Our target is large ribosomal subunit protein uL24, from unclassified Candidatus Dependentiae.

Target sequence: MKMKKNDLVVVVSGDDKGKTGPIIDVSSKKGKVKVQNVGVAVRHARARRQGETSGIRKQERWIDASNVKKIEQ

Starting nanobody, numbered sequentially like the target: QVQLVESGGGLAKPGGSLRLSCVATGTISKHYDAGWYRQAPGKDRELVAEILVLGITNYADSVKGRFTISRDDAKNAVYLQMSDLKSEDTAVYYCNIRQWRRVRGPLVYFEYWGQGTRVTVSS

Co-folded model of the target and the binder:
């Protein structure tokens, strides 16, 4: 099944099984997707240049497209 | 508009049982997450139990083996069966439903809360 940005999916396997969200990014070459609020990692972002904001960031990780299923609303 | 109506709270003795019900009015997706939270006086609200899409359930350690969450999608209802009640279970219990809905294109995350039902466990 083709996956595209803004498709609503459910995670069907792994630690995040049962979680839902829209696809926010697709890597067709790697067969991976990012799903909003799924697989979120906490990253400590540092200010590298004057004027940049430092702080804690949350980012979705790439997950295999085979681990999600498109669902209807 | 989605509204959640809780019922089933009240007074119980230690070792007793109660069944909480939460009925959603209005149209909700069949792809929703639901949960029960509780808040005792002077404490933060905490997750008690949740049931996700695909039927995956999660429980707070303090209630495992004693409480069971379930739902009836035909009735838009979520239940919490509470058994072997203890004084530390005394709290206001809140129903929560969470779902994604497409609003003219973009998906928007909606979260609904009930007004709470009081559970008191005392001898």
């Amino acid at each position: 099944m083709k996956m595209k940005k803004n498709d609503l999916v459910v995670v069907v396997s792994g630690d995040d099984k049962g979680k839902t969200g829209p696809i926010i990014d697709v890597s067709s070459k790697k067969g991976k997707v990012k799903v909003q609020n799924v697989g979120v990692a906490v990253r400590h972002a540092r200010a590298r240049r004057q004027g940049e904001t430092s702080g804690i960031r949350k980012q979705e990780r790439w997950i295999d497209a085979s681990n999600v299923k498109k669902i209807e609303q | 508009q989605v509204q959640l109506v809780e019922s089933g709270g009240g007074l119980a003795k230690p070792g007793g049982s109660l069944r909480l019900s939460c009925v959603a009015t209005g149209t909700i997706s069949k792809h929703y997450d639901a949960g029960w939270y509780r808040q005792a006086p002077g404490k933060d609200r905490e997750l008690v139990a949740e049931i996700l899409v695909l039927g995956i359930t999660n429980y707070a350690d303090s209630v495992k083996g004693r409480f069971t969450i379930s739902r009836d999608d035909a009735k838009n209802a979520v239940y919490l069966q509470m058994s072997d009640l203890k004084s530390e279970d005394t709290a206001v219990y809140y129903c929560n439903i969470r779902q994604w809905r497409r609003v003219r294109g973009p998906l928007v995350y909606f979260e609904y809360w009930g007004q709470g039902t009081r559970v008191t466990v005392s001898s």

Every structure and outcome here is computed rather than measured, and real binding may differ.

## Position 106

We begin in the binder's CDR3, changing proline 106 to glutamate. The proline only grazes target Asn6.

The variant is predicted to perform better than the starting design and becomes the current lead. Glutamate also just grazes Asn6, so contacts don't explain the gain.

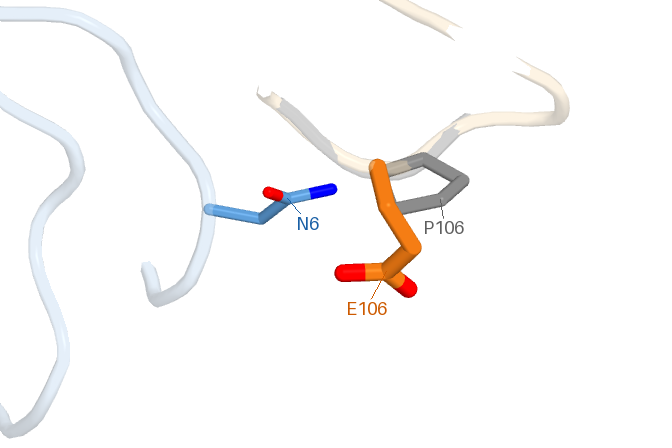
Proline 106 to glutamate beside target Asn6, with the old side chain gray, the new one orange and target residues blue. Here and below, any dashes link polar atoms that lie close in one sampled model; the description keeps to bonds found in a majority of the models.

## Positions 30, 52 and 102

Now we take lysine 30 to arginine, leucine 52 to valine and arginine 102 to glycine. In CDR1, Lys30 has no lasting target contact. In CDR2, Leu52 rests on target Gly18, while Arg102 hydrogen-bonds to target Asn6.

Under these edits, predicted binding is far worse. No reliable pose emerges, so we cannot trace the cause.

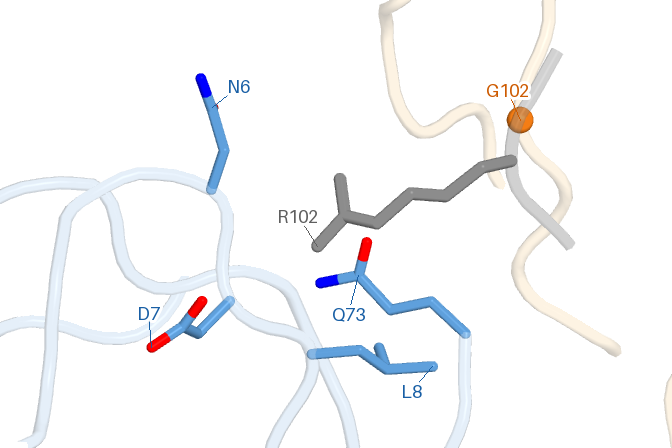
Arginine 102 to glycine, with target Asn6, Asp7, Leu8 and Gln73.

## Positions 102 and 107

This variant changes arginine 102 to threonine and leucine 107 to arginine. Arg102 bonds to target Asn6, and Leu107 lies against target Leu8 and Pro22.

Its modelled binding trails the current lead's. Thr102 merely brushes target Gln73. Arg107 bonds to Asn6's backbone and keeps Pro22 but loses Leu8, a nonpolar spot that probably suits a charged side chain poorly.

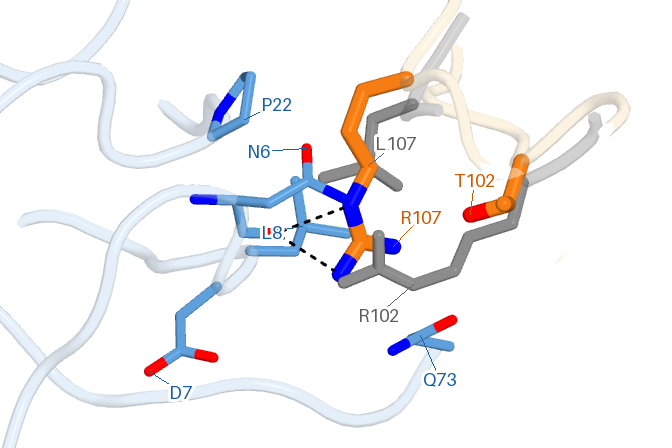
Leucine 107 to arginine and arginine 102 to threonine, with target Asn6, Leu8, Pro22 and Gln73.

## Position 53

In CDR2, we change valine 53 to leucine. The valine sits against target Val10 and Thr20.

The variant is predicted to perform on par with the current lead, which stays. Leucine keeps both contacts and adds a backbone hydrogen bond with target Gly18. Either aliphatic side chain seems to fit.

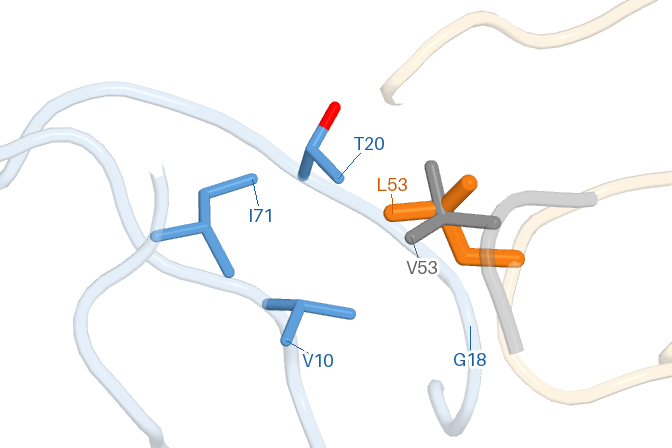
Valine 53 to leucine, with target Val10, Gly18 and Thr20.

## Positions 29 and 106

Next come serine 29 to methionine and glutamate 106 to arginine. Ser29 skims target Gln73, and Glu106 skims target Asn6.

Predicted binding is better, and we carry both edits forward. Met29 settles against Gln73, as does binder His31, and the backbones of His31 and binder Trp100 now hydrogen-bond to that residue. Arg106 still hardly reaches Asn6. A firmer hold on the target's C-terminus is the likely benefit, though neither edit is isolated.

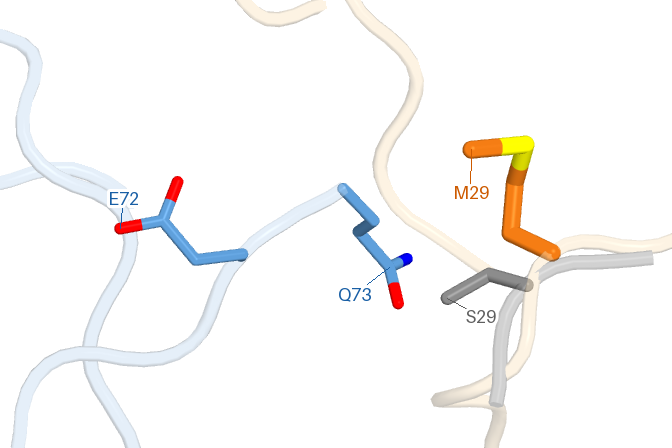
Serine 29 to methionine, with target Glu72 and Gln73.

## Positions 29 and 106 again

Here we take methionine 29 to phenylalanine and arginine 106 to proline. Met29 leans on target Gln73, while Arg106 grazes target Asn6.

Modelled binding falls far behind the current lead's, with no dependable pose. The starting design accommodated Pro106, so the rigid ring at 29 is a suspect, but an unproven one.

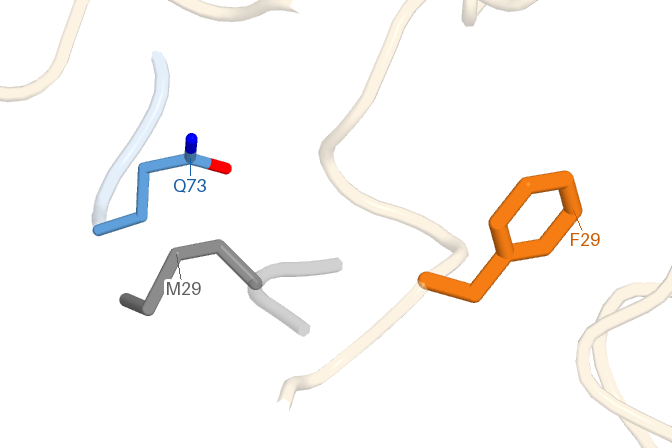
Methionine 29 to phenylalanine near target Gln73, with the variant laid onto the earlier design's pose.

## Positions 102 and 106

Now it is arginine 102 to threonine and arginine 106 to methionine. The first bonds to target Asn6's backbone, and the second brushes that residue.

The variant is expected to perform about as well as the current lead, which stays. Neither new residue holds a target contact, and binder Gly105 loses its bond to Asn6. Both arginines look dispensable, which points to Arg107 as the earlier problem alongside Thr102.

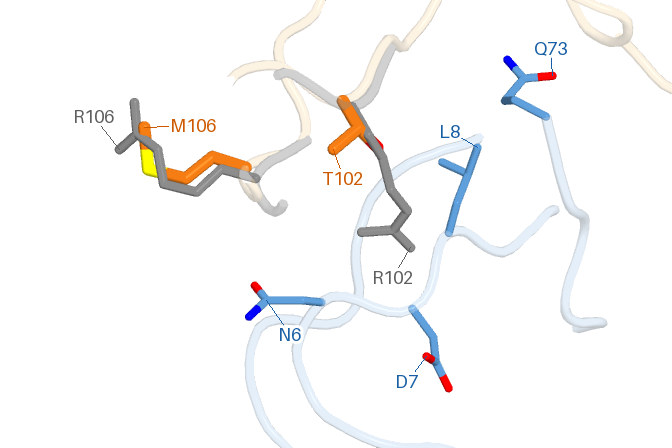
Arginine 102 to threonine and arginine 106 to methionine, with target Asn6, Asp7, Leu8 and Gln73.

## Positions 33, 105 and 107

We change aspartate 33 to tyrosine, glycine 105 to arginine and leucine 107 to glycine. Asp33, in CDR1, grazes target Gly18. Gly105's backbone bonds to target Asn6, and Leu107 covers target Leu8 and Pro22.

Under these edits, predicted binding is worse. Tyr33 reaches target Lys19 and Thr20, but Arg105 loses the Asn6 bond, and Gly107 has no side chain to cover the nonpolar patch. Binder His31 and Trp100 also release target Gln73. These losses plausibly outweigh the gains.

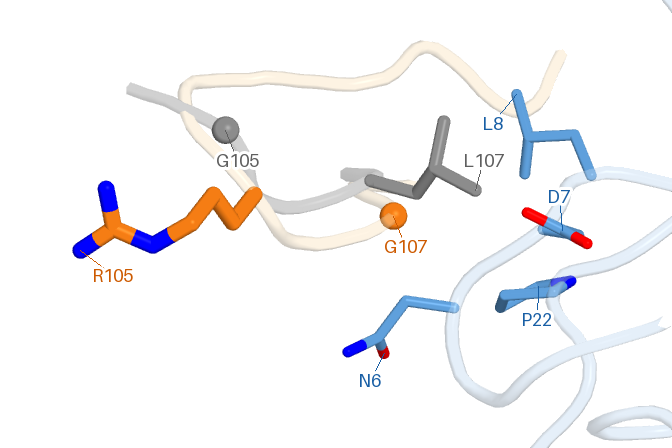
Leucine 107 to glycine and glycine 105 to arginine, with target Asn6, Leu8 and Pro22.

## Position 102

Consider arginine 102 to tyrosine alone. The arginine hydrogen-bonds to target Asn6's backbone.

Predicted binding resembles that of the current lead, which we keep. Tyrosine only skims Asn6 and target Gln73, again suggesting that the arginine's bond adds little.

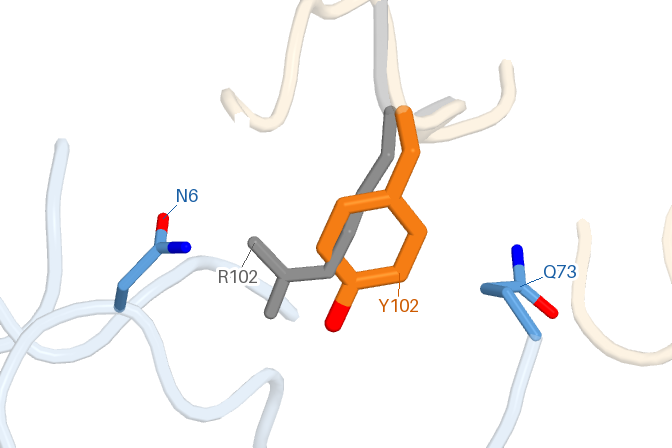
Arginine 102 to tyrosine, with target Asn6 and Gln73 and the old binder laid onto the new pose.

## Positions 102, 105 and 107

We take arginine 102 to serine, glycine 105 to aspartate and leucine 107 to phenylalanine. Arg102 and Gly105 bond to target Asn6, and Leu107 rests on target Leu8 and Pro22.

This variant is predicted to outperform the current lead and replaces it. Ser102 has no lasting contact, Asp105 keeps the backbone bond, and Phe107 spans Asn6, Leu8 and Pro22. Binder His31 gains a bond to target Glu72's backbone. The ring's broader coverage may help, although the three edits share the credit.

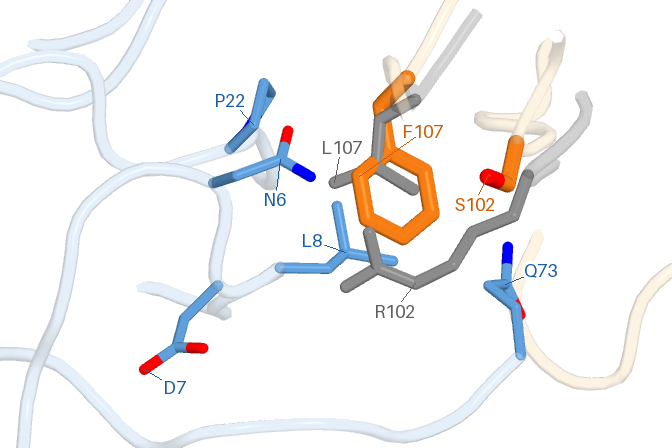
Leucine 107 to phenylalanine and arginine 102 to serine, with target Asn6, Leu8, Pro22 and Gln73.

## Positions 31 and 100

Next are histidine 31 to phenylalanine and tryptophan 100 to tyrosine. His31 contacts target Ile71, Glu72 and Gln73. Trp100, in CDR3, covers target Leu8, Thr20, Gly21, Pro22 and Gln36, and bonds to Thr20 and Gln73.

Predicted binding is worse. Phe31 loses the Glu72 hydrogen bond, while Tyr100 loses Gln36 and the Thr20 bonds. Both original rings offer nitrogen donors, which these sites seem to reward.

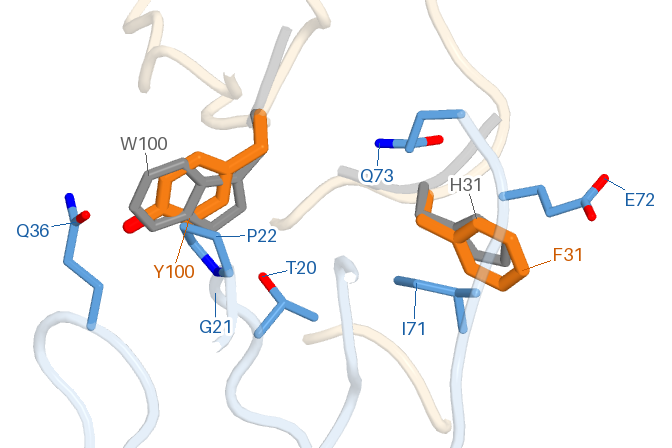
Tryptophan 100 to tyrosine and histidine 31 to phenylalanine, with target Thr20, Gln36, Ile71, Glu72 and Gln73.

## Positions 29, 56 and 107

This variant has methionine 29 to serine, isoleucine 56 to valine and phenylalanine 107 to proline. Met29 touches target Gln73, Ile56 in CDR2 touches target Lys17, and Phe107 covers target Asn6, Leu8 and Pro22.

Its modelled binding trails the current lead's. Val56 retains Lys17, but Pro107 loses Leu8, and both Ser29 and binder His31 let go of Gln73. The smaller side chains probably cover too little.

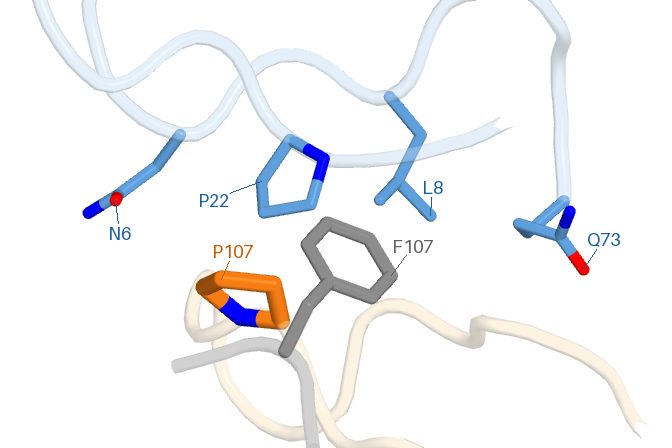
Phenylalanine 107 to proline, with target Asn6, Leu8, Pro22 and Gln73.

## Positions 33 and 54

Now we take aspartate 33 to isoleucine and leucine 54 to isoleucine. Asp33 brushes target Gly18 and Thr20. Leu54, in CDR2, nestles against target Val10, Val12 and Lys17.

The variant is predicted to perform worse than the current lead. Ile33 makes no lasting contact, and Ile54 trades Val12 for Gly18. Branching nearer the backbone may spoil the fit at 54, though Ile33 could contribute.

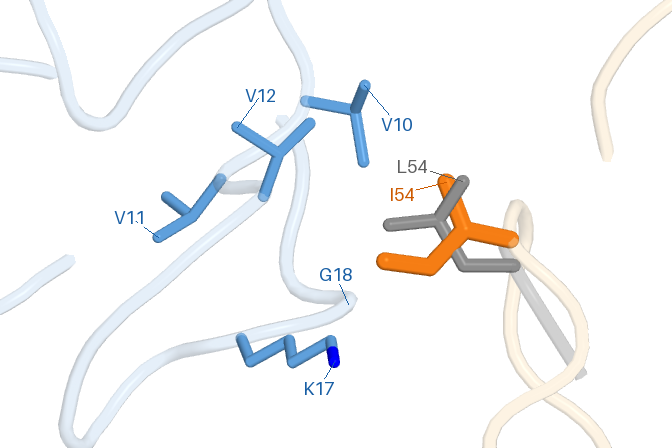
Leucine 54 to isoleucine, with target Val10, Val12, Lys17 and Gly18.

## Positions 53 and 100

We pair valine 53 to leucine with tryptophan 100 to tyrosine. Val53 touches target Val10 and Thr20, while Trp100 covers the target's Leu8 patch and bonds to Thr20 and Gln73.

Under these edits, predicted binding is far worse. Leu53 keeps its contacts, but Tyr100 loses those bonds and target Gln36, and binder His31 releases target Glu72 and Gln73. Since Leu53 was neutral in an earlier lead, tyrosine is the likelier cause.

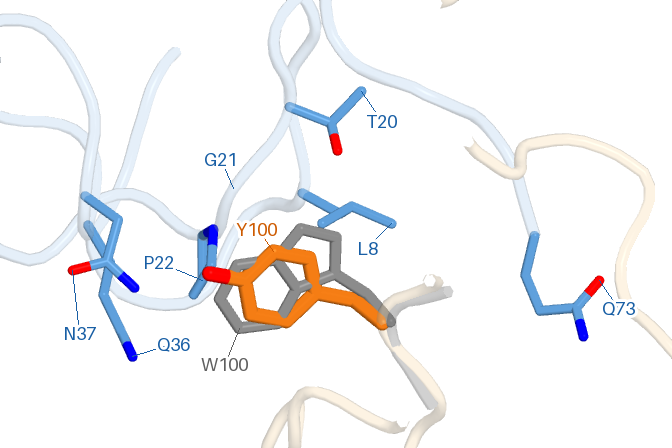
Tryptophan 100 to tyrosine, with target Leu8, Thr20, Pro22, Gln36 and Gln73.

## Positions 30, 52 and 105

Here are lysine 30 to tyrosine, leucine 52 to histidine and aspartate 105 to serine. Lys30 skims target Glu72 and Gln73, Leu52 rests on target Gly18, and Asp105's backbone bonds to target Asn6.

Modelled binding lags far behind the current lead's. Ser105 keeps its bond, but Tyr30 only grazes Glu72, His52 scarcely meets Gly18, and binder His31 loses Glu72 and Gln73. Loosening at both sites may explain the drop.

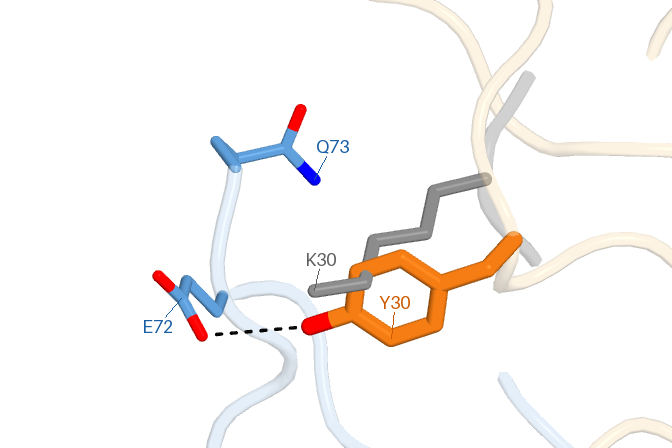
Lysine 30 to tyrosine, with target Glu72 and Gln73.

## Positions 29, 56 and 100

We combine methionine 29 to serine, isoleucine 56 to asparagine and tryptophan 100 to tyrosine. Met29 lies on target Gln73 and Ile56 on target Lys17, while Trp100 covers the target's Leu8 patch and bonds to Thr20 and Gln73.

The variant is predicted to perform far worse than the current lead. Asn56 swaps packing for a bond to Lys17's backbone. Tyr100 loses its hydrogen bonds, Ser29 only brushes Gln73, and binder His31 releases it. Again, a looser hold on Thr20 and Gln73 is a likely reason.

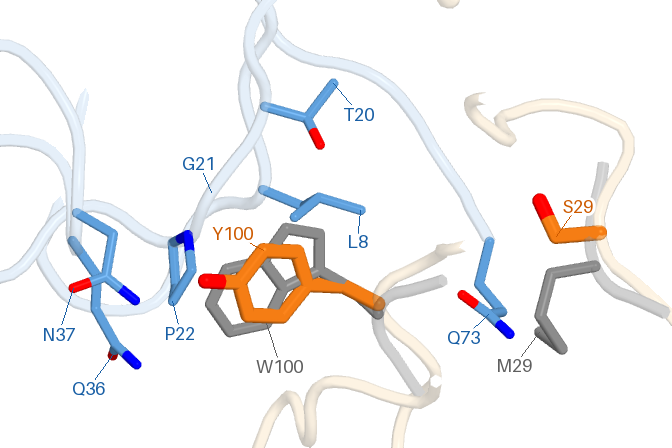
Tryptophan 100 to tyrosine and methionine 29 to serine, with target Thr20, Pro22, Gln36 and Gln73.

## Position 33

Now take aspartate 33 to tyrosine alone. The aspartate lightly touches target Gly18 and Thr20.

Predicted binding is essentially unaffected, and the current lead stays. Tyr33 meets target Lys19 and bonds to Thr20's backbone, and other contacts appear nearby, but binder Trp100 loses one bond to Thr20. The gains and the loss may cancel.

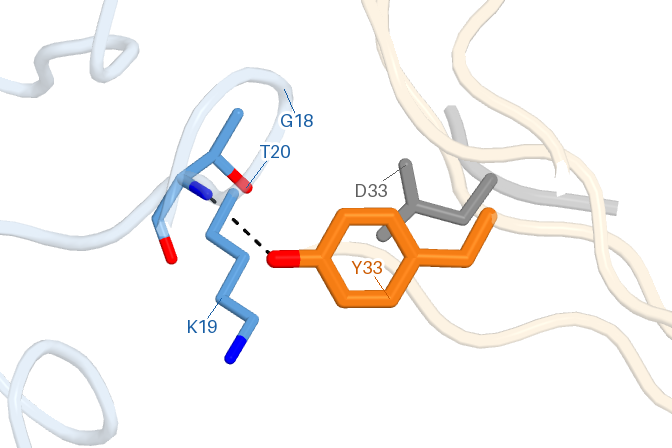
Aspartate 33 to tyrosine, with target Gly18, Lys19 and Thr20.

## What the target wants

The best design overall carries Met29, Ser102, Asp105, Arg106 and Phe107. It is predicted to bind far better than the start, with a confidently modelled interface.

Its sequence: QVQLVESGGGLAKPGGSLRLSCVATGTIMKHYDAGWYRQAPGKDRELVAEILVLGITNYADSVKGRFTISRDDAKNAVYLQMSDLKSEDTAVYYCNIRQWRSVRDRFVYFEYWGQGTRVTVSS

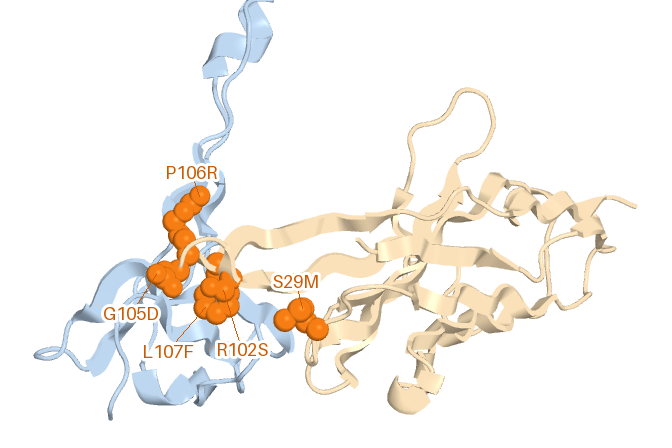
The whole final complex, with the target pale blue, the binder pale orange and side chains that differ from the start as orange spheres.

The predictions favor large rings over target Leu8 and Pro22: binder Trp100, which also hydrogen-bonds to target Thr20, and Phe107. They favor flexible Met29 against target Gln73, with His31 donating a bond to target Glu72's backbone. In CDR2, they favor aliphatic Leu52, Val53, Leu54 and Ile56 across target Val10, Val12, Lys17, Gly18 and Thr20. Binder position 105 reaches target Asn6 through its backbone, while 102 and 106 accept varied side chains.

The predictions argue against tyrosine at binder position 100, against arginine, glycine or proline at 107, and against loosening the hold on target Gln73. Those warnings come from combined edits, so treat them as patterns rather than isolated effects.